# Fitting a nanobody to a helical patch of dihydrofolate reductase

This site on Bacteroidales dihydrofolate reductase poses a chemical problem: acidic side chains sit among nonpolar ones on its helices. A binder must cover greasy surface without stranding charges away from water.

Target: MKVTLIASVSANGKVLLANNPNHQIAPEVMEFLVQKAVESGNIVFGYSTYTMFIDALQDALAGKEIVVLSNNHEARSGHKTVHTPEEAVEYLRGKGMEEIIVGGGVQTYNVFLDKDLVTDIYFNVTPMVIGDGGTIGSKDDLFIKFDKMNYEPIIENVIRLHLSK

Starting nanobody: QVQLVESGGGSAQPGGSLRLSCAVSGSKSIILSVGWFRQAPGKQRELVARIWKLVNYTNYADSVKGRFTISRDNGWNTVYLQSNSLKPEDSAVYYCNVRVIEPDTGTLADYWGQGTQVTVSS

This is the structural model for those sequences.
């Protein structure tokens, strides 16, 4: 099972916060996220990220599996609520998915990493150094080594890194 | 599968205005953005304006900032370019572009209209 984490980060590795206007996510990054979700047939969000983006994305993701990782909230009708990253994997595997797209936010990235479920990471790197973004890697003993790293420039001043096992 | 038809071109005097329209029809894939490009004789096609559907973002070429405004209807069936304070340098064939994701494959695709001529007197 391929599990692909897609994040927008600063040059110092902080997750850009979608609700911070200084952290404007380039439109091409949102295009990539949607492209991967459509291609794979699914996307997994944390609840806060889900509520922030679902109105904008629901038409683009029509007919795709939208999974919300939450202990305290329910997704809209027609979307799946799960409580653990393992439940997301089990559910999407049962739907015949070959790749799972983890769309954020930072807590959702971290629970997938903590469970050692992630096989691929895309970091869309924006040329900023920030102190207020989200931190990837919440446990002090987290250590994951990937076999390959590739990169490509996508637009002015944004580089996409691809880590794969 | 997506068809684009531009209209509203024609002749203008310097300082005049034209409103270009782009009708979007056919089977619509997932629309990511709609834009206007232009090409003058002997020049490369260049971006004029682009409006992004998935985010609240609009991009303009520096040469048209403050003079041109891109807009669309609520259904994304028609996209407009309001072109004010026209200059002879704005003379070109104007093309509408739609960028989409194909819903079955996730493949990015661009669709183009046939173009509409804008001619500003020198």
């Amino acid at each position: 099972m391929k599990v692909t984490l897609i994040a927008s980060v600063s040059a110092n590795g902080k997750v850009l916060l979608a609700n911070n206007p200084n952290h404007q996510i380039a439109p091409e990054v949102m295009e990539f996220l949607v492209q991967k979700a459509v291609e794979s047939g699914n996307i997994v969000f944390g609840y806060s990220t889900y509520t922030m983006f679902i109105d904008a994305l629901q038409d683009a993701l029509a007919g795709k599996e939208i999974v919300v990782l939450s202990n305290n909230h329910e997704a809209r009708s027609g979307h799946k609520t799960v409580h653990t990253p393992e439940e997301a994997v089990e559910y999407l595997r049962g739907k015949g998915m070959e790749e799972i797209i983890v769309g954020g936010g930072v807590q959702t990235y971290n629970v997938f990493l903590d469970k050692d479920l992630v096989t691929d990471i895309y970091f869309n790197v924006t040329p900023m150094v920030i102190g207020d973004g989200g931190t990837i890697g919440s446990k002090d003993d987290l250590f994951i080594k990937f076999d390959k790293m590739n990169y490509e420039p996508i637009i002015e001043n944004v580089i996409r890194l691809h880590l794969s096992k | 599968q997506v068809q684009l038809v531009e209209s509203g071109g024609g002749s203008a005097q310097p300082g005049g205005s034209l409103r270009l329209s782009c009708a979007v029809s056919g089977s619509k894939s997932i629309i990511l953005s709609v834009g206007w490009f232009r090409q003058a004789p002997g020049k490369q096609r260049e971006l004029v304006a682009r409006i992004w559907k998935l985010v609240n973002y609009t991009n303009y070429a520096d040469s048209v900032k403050g003079r041109f405004t891109i807009s669309r209807d609520n259904g994304w069936n028609t996209v407009y370019l309001q072109s004010n304070s026209l200059k002879p340098e704005d003379s070109a064939v104007y093309y509408c572009n739609v960028r989409v994701i194909e819903p079955d494959t996730g493949t990015l695709a661009d669709y183009w209209g046939q173009g509409t001529q804008v001619t500003v007197s020198s």

All structures and effects described here are computed, not measured. Numbering is sequential along each chain. Each candidate carries mutations to the parent sequence, the best nanobody so far, and is compared with it.

## Arginine 99 to asparagine, threonine 105 to histidine

Problem: Would these CDR3 mutations be a gain or a loss for binding?

Solution: A predicted loss. Arg99 grazes target Glu31, whereas asparagine finds no steady partner. Position 105 only brushes target Glu39 either way. The binder's Leu54 gains contact with target Leu57, but its Pro103 loses a backbone hydrogen bond to target Lys64.

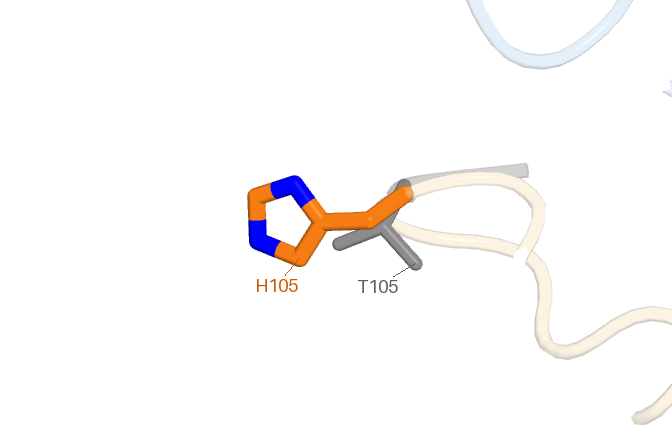
Threonine 105 to histidine, with the old side chain gray and the new orange; target residues, blue in close-ups, are too distant to appear. In every panel, a dashed line is a polar contact in that particular model; the text counts only contacts that most of the models share.

## Leucine 54 to glutamate, tyrosine 57 to phenylalanine

Problem: Does this CDR2 pair improve binding, or is it a liability?

Solution: A large predicted liability, with no reliable placement on the target. Leu54 ordinarily rests on target Val34, and Tyr57 on target Pro27. Burying a charge against valine is a plausible cause, though neither mutation is tested alone.

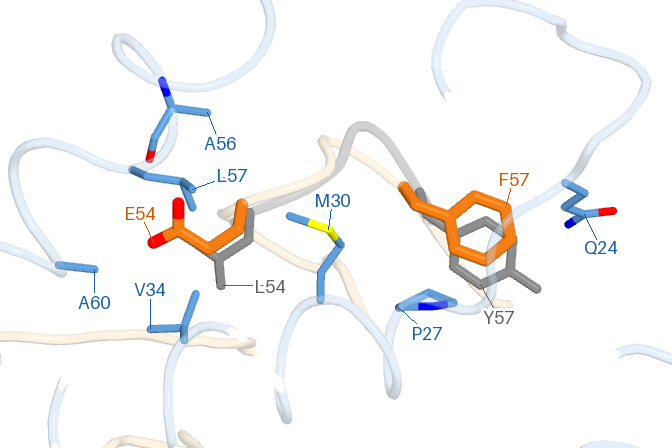
Leucine 54 to glutamate and tyrosine 57 to phenylalanine, near target Pro27, Met30 and Val34.

## Leucine 32 to tyrosine

Problem: Should we worry about this CDR1 mutation?

Solution: Yes, binding is predicted to worsen sharply. Leu32 lies against target Glu31, but the tyrosine candidate has no dependable docking arrangement. The ring may be too bulky here.

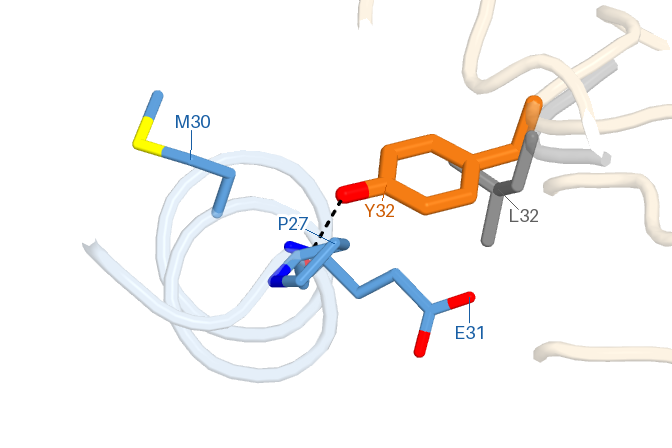
Leucine 32 to tyrosine, near target Pro27, Met30 and Glu31.

## Leucine 108 to valine

Problem: Is this CDR3 mutation a gain or a loss?

Solution: Neither one, as modelled. Both side chains touch target Gln35, suggesting that exact length matters little. The parent sequence stays.

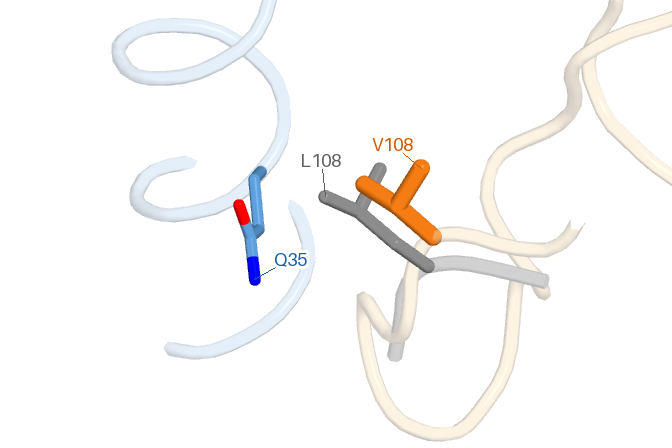
Leucine 108 to valine, beside target Gln35.

## Tryptophan 52 to tyrosine

Problem: Does this CDR2 mutation help binding or hinder it?

Solution: It improves predicted binding and joins the parent sequence. Tyrosine keeps tryptophan's contacts with target Pro27 and Glu31 and adds a hydrogen bond to target Glu28. The binder's Leu54 also gains target Met30 and Glu31, so the smaller ring may let the loop settle closer.

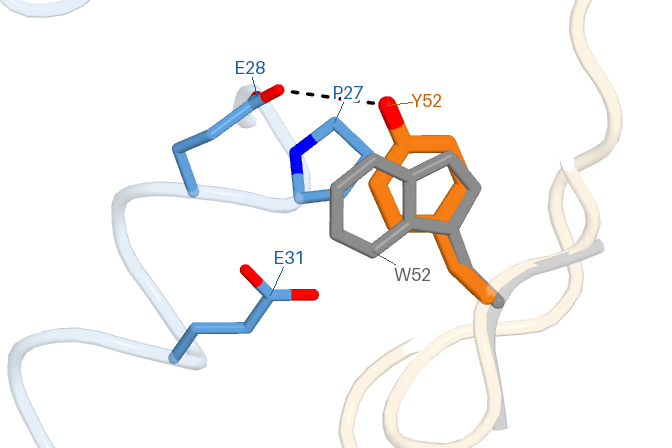
Tryptophan 52 to tyrosine, near target Pro27, Glu28 and Glu31.

## Isoleucine 30 to leucine, leucine 32 to tyrosine

Problem: Are these CDR1 mutations cause for concern?

Solution: Yes, predicted binding falls steeply, and the complex is uncertain. In the parent sequence, Ile30 covers target Val38 and Ala60 while Leu32 meets target Glu31. Tyr32 alone was already damaging, so we learn little about Leu30.

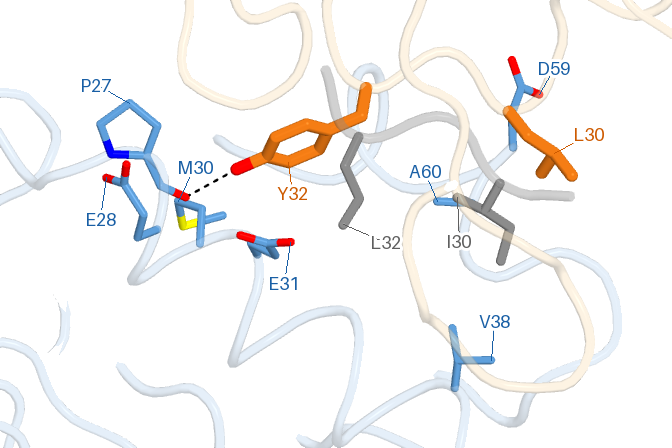
Isoleucine 30 to leucine and leucine 32 to tyrosine, near target Glu31, Val38 and Ala60.

## Valine 55 to lysine, tyrosine 57 to tryptophan

Problem: Would binding gain or lose from these CDR2 mutations?

Solution: A large loss is predicted. Position 55 leaves target Pro27 and Met30 for target Phe53, while position 57 keeps Pro27 and adds Met30. Despite new contacts elsewhere, the binder's Leu54 loses target Glu31 and Val34, and its Gly106 loses a backbone hydrogen bond to target Gln35. Longer side chains may displace the binder.

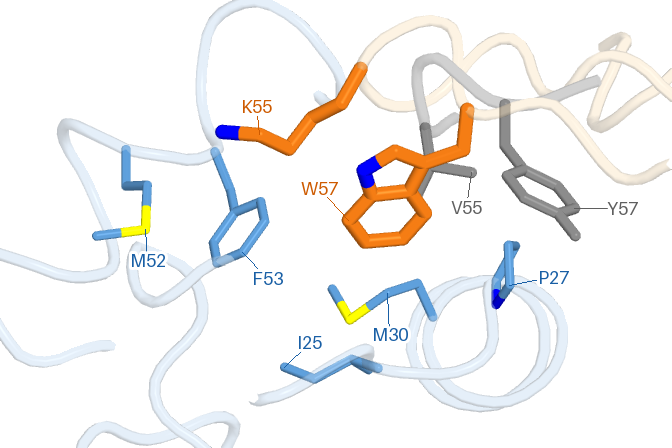
Valine 55 to lysine and tyrosine 57 to tryptophan, near target Pro27, Met30 and Phe53.

## Proline 103 to arginine, leucine 108 to lysine

Problem: Is this CDR3 pair an improvement or a liability?

Solution: A predicted improvement, and both mutations carry forward. Where Pro103 makes a backbone hydrogen bond to target Lys64, arginine bonds to the backbone of target Asp59 and Ala60. Lys108 keeps leucine's contact with target Gln35. Positive charge may suit this acidic surface, though the individual contributions are unresolved.

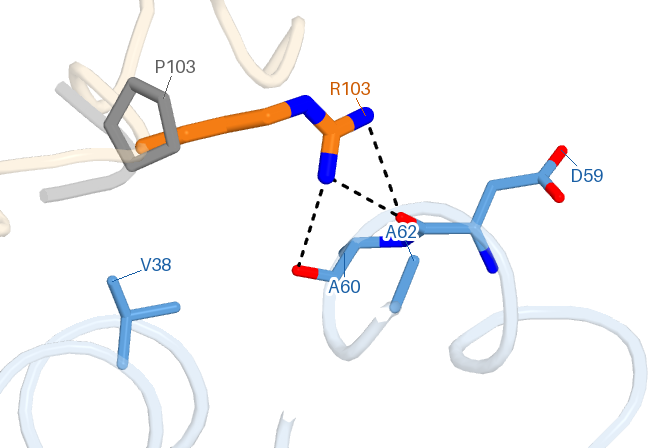
Proline 103 to arginine, near target Asp59, Ala60 and Ala62.

## Tyrosine 52 to phenylalanine, isoleucine 101 to proline

Problem: Should these CDR2 and CDR3 mutations worry us?

Solution: Yes, modelled binding is far worse, with no trustworthy pose. Tyr52 normally touches target Pro27, and Ile101 spans target Val34, Gln35 and Val38. Proline could shrink that nonpolar cover and distort the loop.

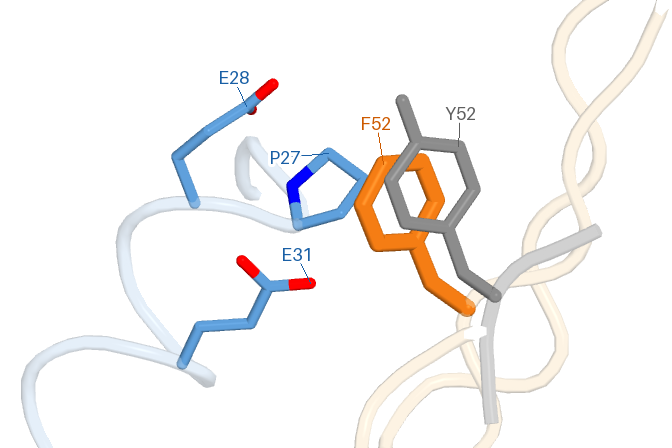
Tyrosine 52 to phenylalanine, near target Pro27, Glu28 and Glu31.

## Serine 33 to asparagine, tyrosine 57 to glutamate

Problem: Do these CDR1 and CDR2 mutations bring a gain or a loss?

Solution: A predicted gain, so both enter the parent sequence. Ser33 scarcely reaches target Glu31, but the longer asparagine hydrogen-bonds to it. The binder's Tyr52 gains packing against target Glu28 and Glu31. These additions may outweigh position 57's looser contact with target Pro27 and Arg103's lost bond to target Ala60.

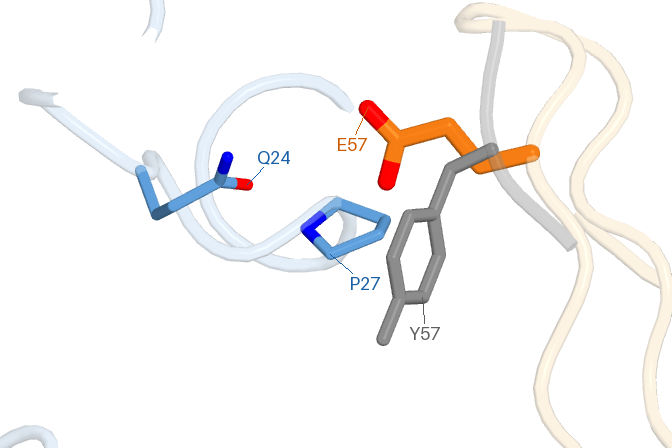
Tyrosine 57 to glutamate, near target Gln24 and Pro27.

## Tyrosine 52 to arginine, glycine 106 to serine

Problem: Does this CDR2 and CDR3 pair strengthen binding or weaken it?

Solution: It weakens predicted binding greatly. Arg52 trades ring packing on target Glu28 and Glu31 for salt bridges. Ser106 keeps the bond to target Gln35 and adds contact with target Glu39. The binder's Arg103 regains target Ala60, but Asn33, Ile101 and Arg103 lose target Glu31, Val38 and Lys64, respectively. Charge pairing apparently cannot offset the disruption.

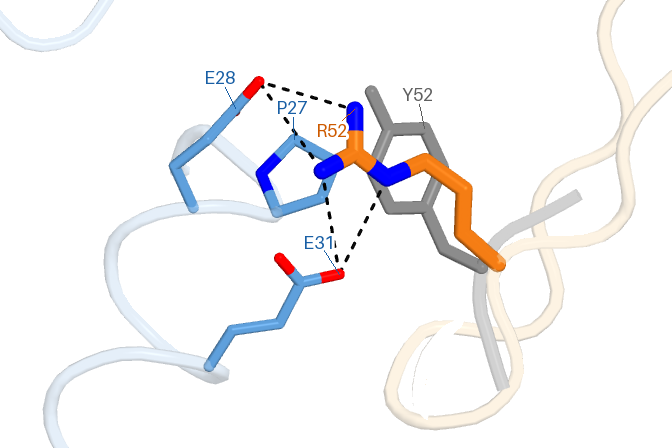
Tyrosine 52 to arginine, near target Pro27, Glu28 and Glu31.

## Arginine 103 to phenylalanine

Problem: Is there reason to worry about this CDR3 mutation?

Solution: Yes, binding is predicted to worsen. Hydrogen bonds to target Asp59 and Lys64 give way to packing on target Ala62. A ring cannot donate to backbone carbonyls as arginine can, which may explain the decline.

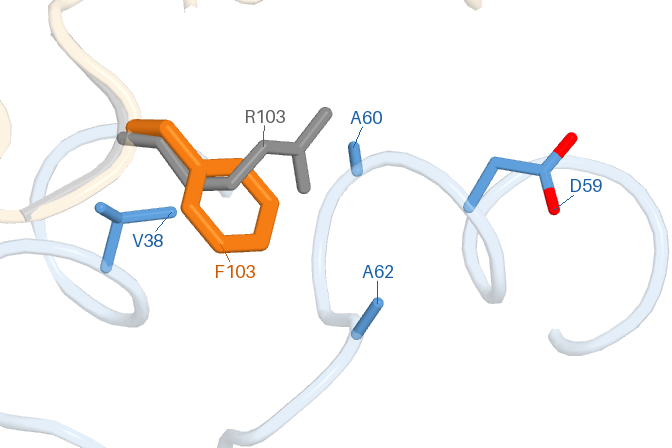
Arginine 103 to phenylalanine, near target Asp59, Ala60 and Ala62.

## Isoleucine 31 to leucine, tyrosine 52 to phenylalanine

Problem: Would these CDR1 and CDR2 mutations be a gain or a loss?

Solution: Neither, by prediction, so the parent sequence stays. Position 31 has no steady contact either way. Phe52 loses the hydrogen bond to target Glu28 but keeps the ring's packing, and the binder's Glu57 settles on target Pro27. The hydroxyl thus seems dispensable, pointing to Pro101 as the earlier culprit.

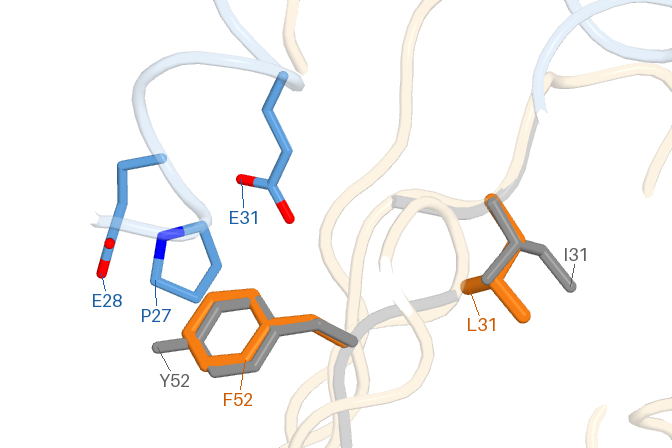
Isoleucine 31 to leucine and tyrosine 52 to phenylalanine, with target Pro27, Glu28 and Glu31.

## Tyrosine 52 to glutamine, aspartate 104 to histidine

Problem: Does this CDR2 and CDR3 pair improve binding, or is it a liability?

Solution: A severe predicted liability, leaving the binder's placement uncertain. Asp104 only skims target Lys64, whereas Tyr52 covers target Pro27, Glu28 and Glu31. Losing the ring is the likelier cause, but it is not isolated.

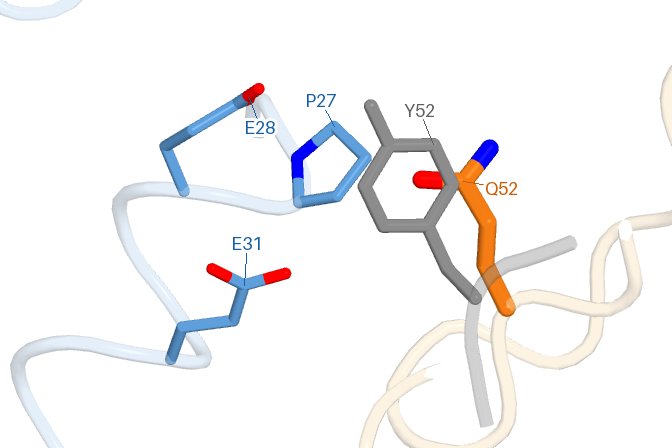
Tyrosine 52 to glutamine, near target Pro27, Glu28 and Glu31.

## Asparagine 33 to lysine, glutamate 102 to asparagine

Problem: Should we be uneasy about these CDR1 and CDR3 mutations?

Solution: Yes, predicted binding declines. Lys33 replaces asparagine's hydrogen bond with salt bridges to target Glu28 and Glu31, while position 102 still just grazes target Val38. The binder's Ile30 loses Val38 and its Tyr52 loses Glu31, so lysine may crowd its neighbors.

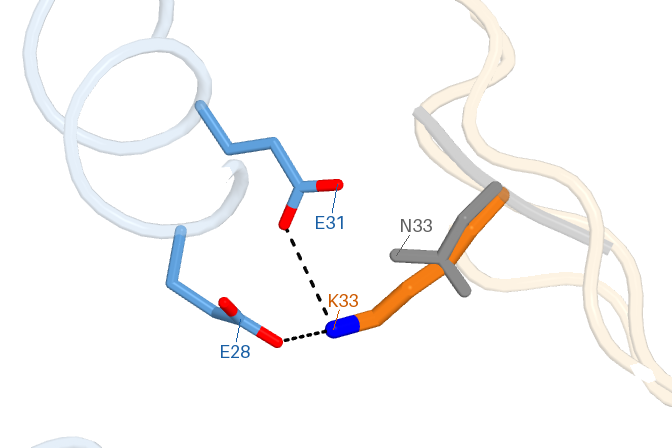
Asparagine 33 to lysine, near target Glu28 and Glu31.

## What this target wants

The best design carries Asn33, Tyr52, Glu57, Arg103 and Lys108. It is predicted to bind far better than the start, with a confidently modelled interface.

Final nanobody: QVQLVESGGGSAQPGGSLRLSCAVSGSKSIILNVGWFRQAPGKQRELVARIYKLVNETNYADSVKGRFTISRDNGWNTVYLQSNSLKPEDSAVYYCNVRVIERDTGTKADYWGQGTQVTVSS

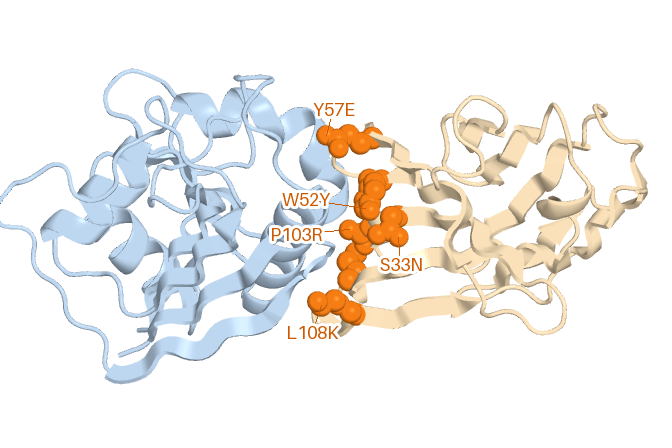
The final complex, with the target pale blue, the binder pale orange and mutated side chains as orange spheres.

The predictions favor aliphatic cover from the binder's Ile30, Leu32, Leu54, Val55 and Ile101 along the target stretch from Pro27 to Val38 and at Ala60. They favor tyrosine or phenylalanine at binder position 52, a compact hydrogen-bond donor at 33 for target Glu31, and arginine at 103 for the backbone of target Asp59. The binder's Gly106 supplies a backbone bond to target Gln35, while position 108 seems tolerant.

Avoid tyrosine at binder position 32 and phenylalanine at 103. On evidence from paired mutations, be wary of charge at 54 or 55, proline at 101, nonaromatic residues at 52, and salt bridges that come at the expense of packing.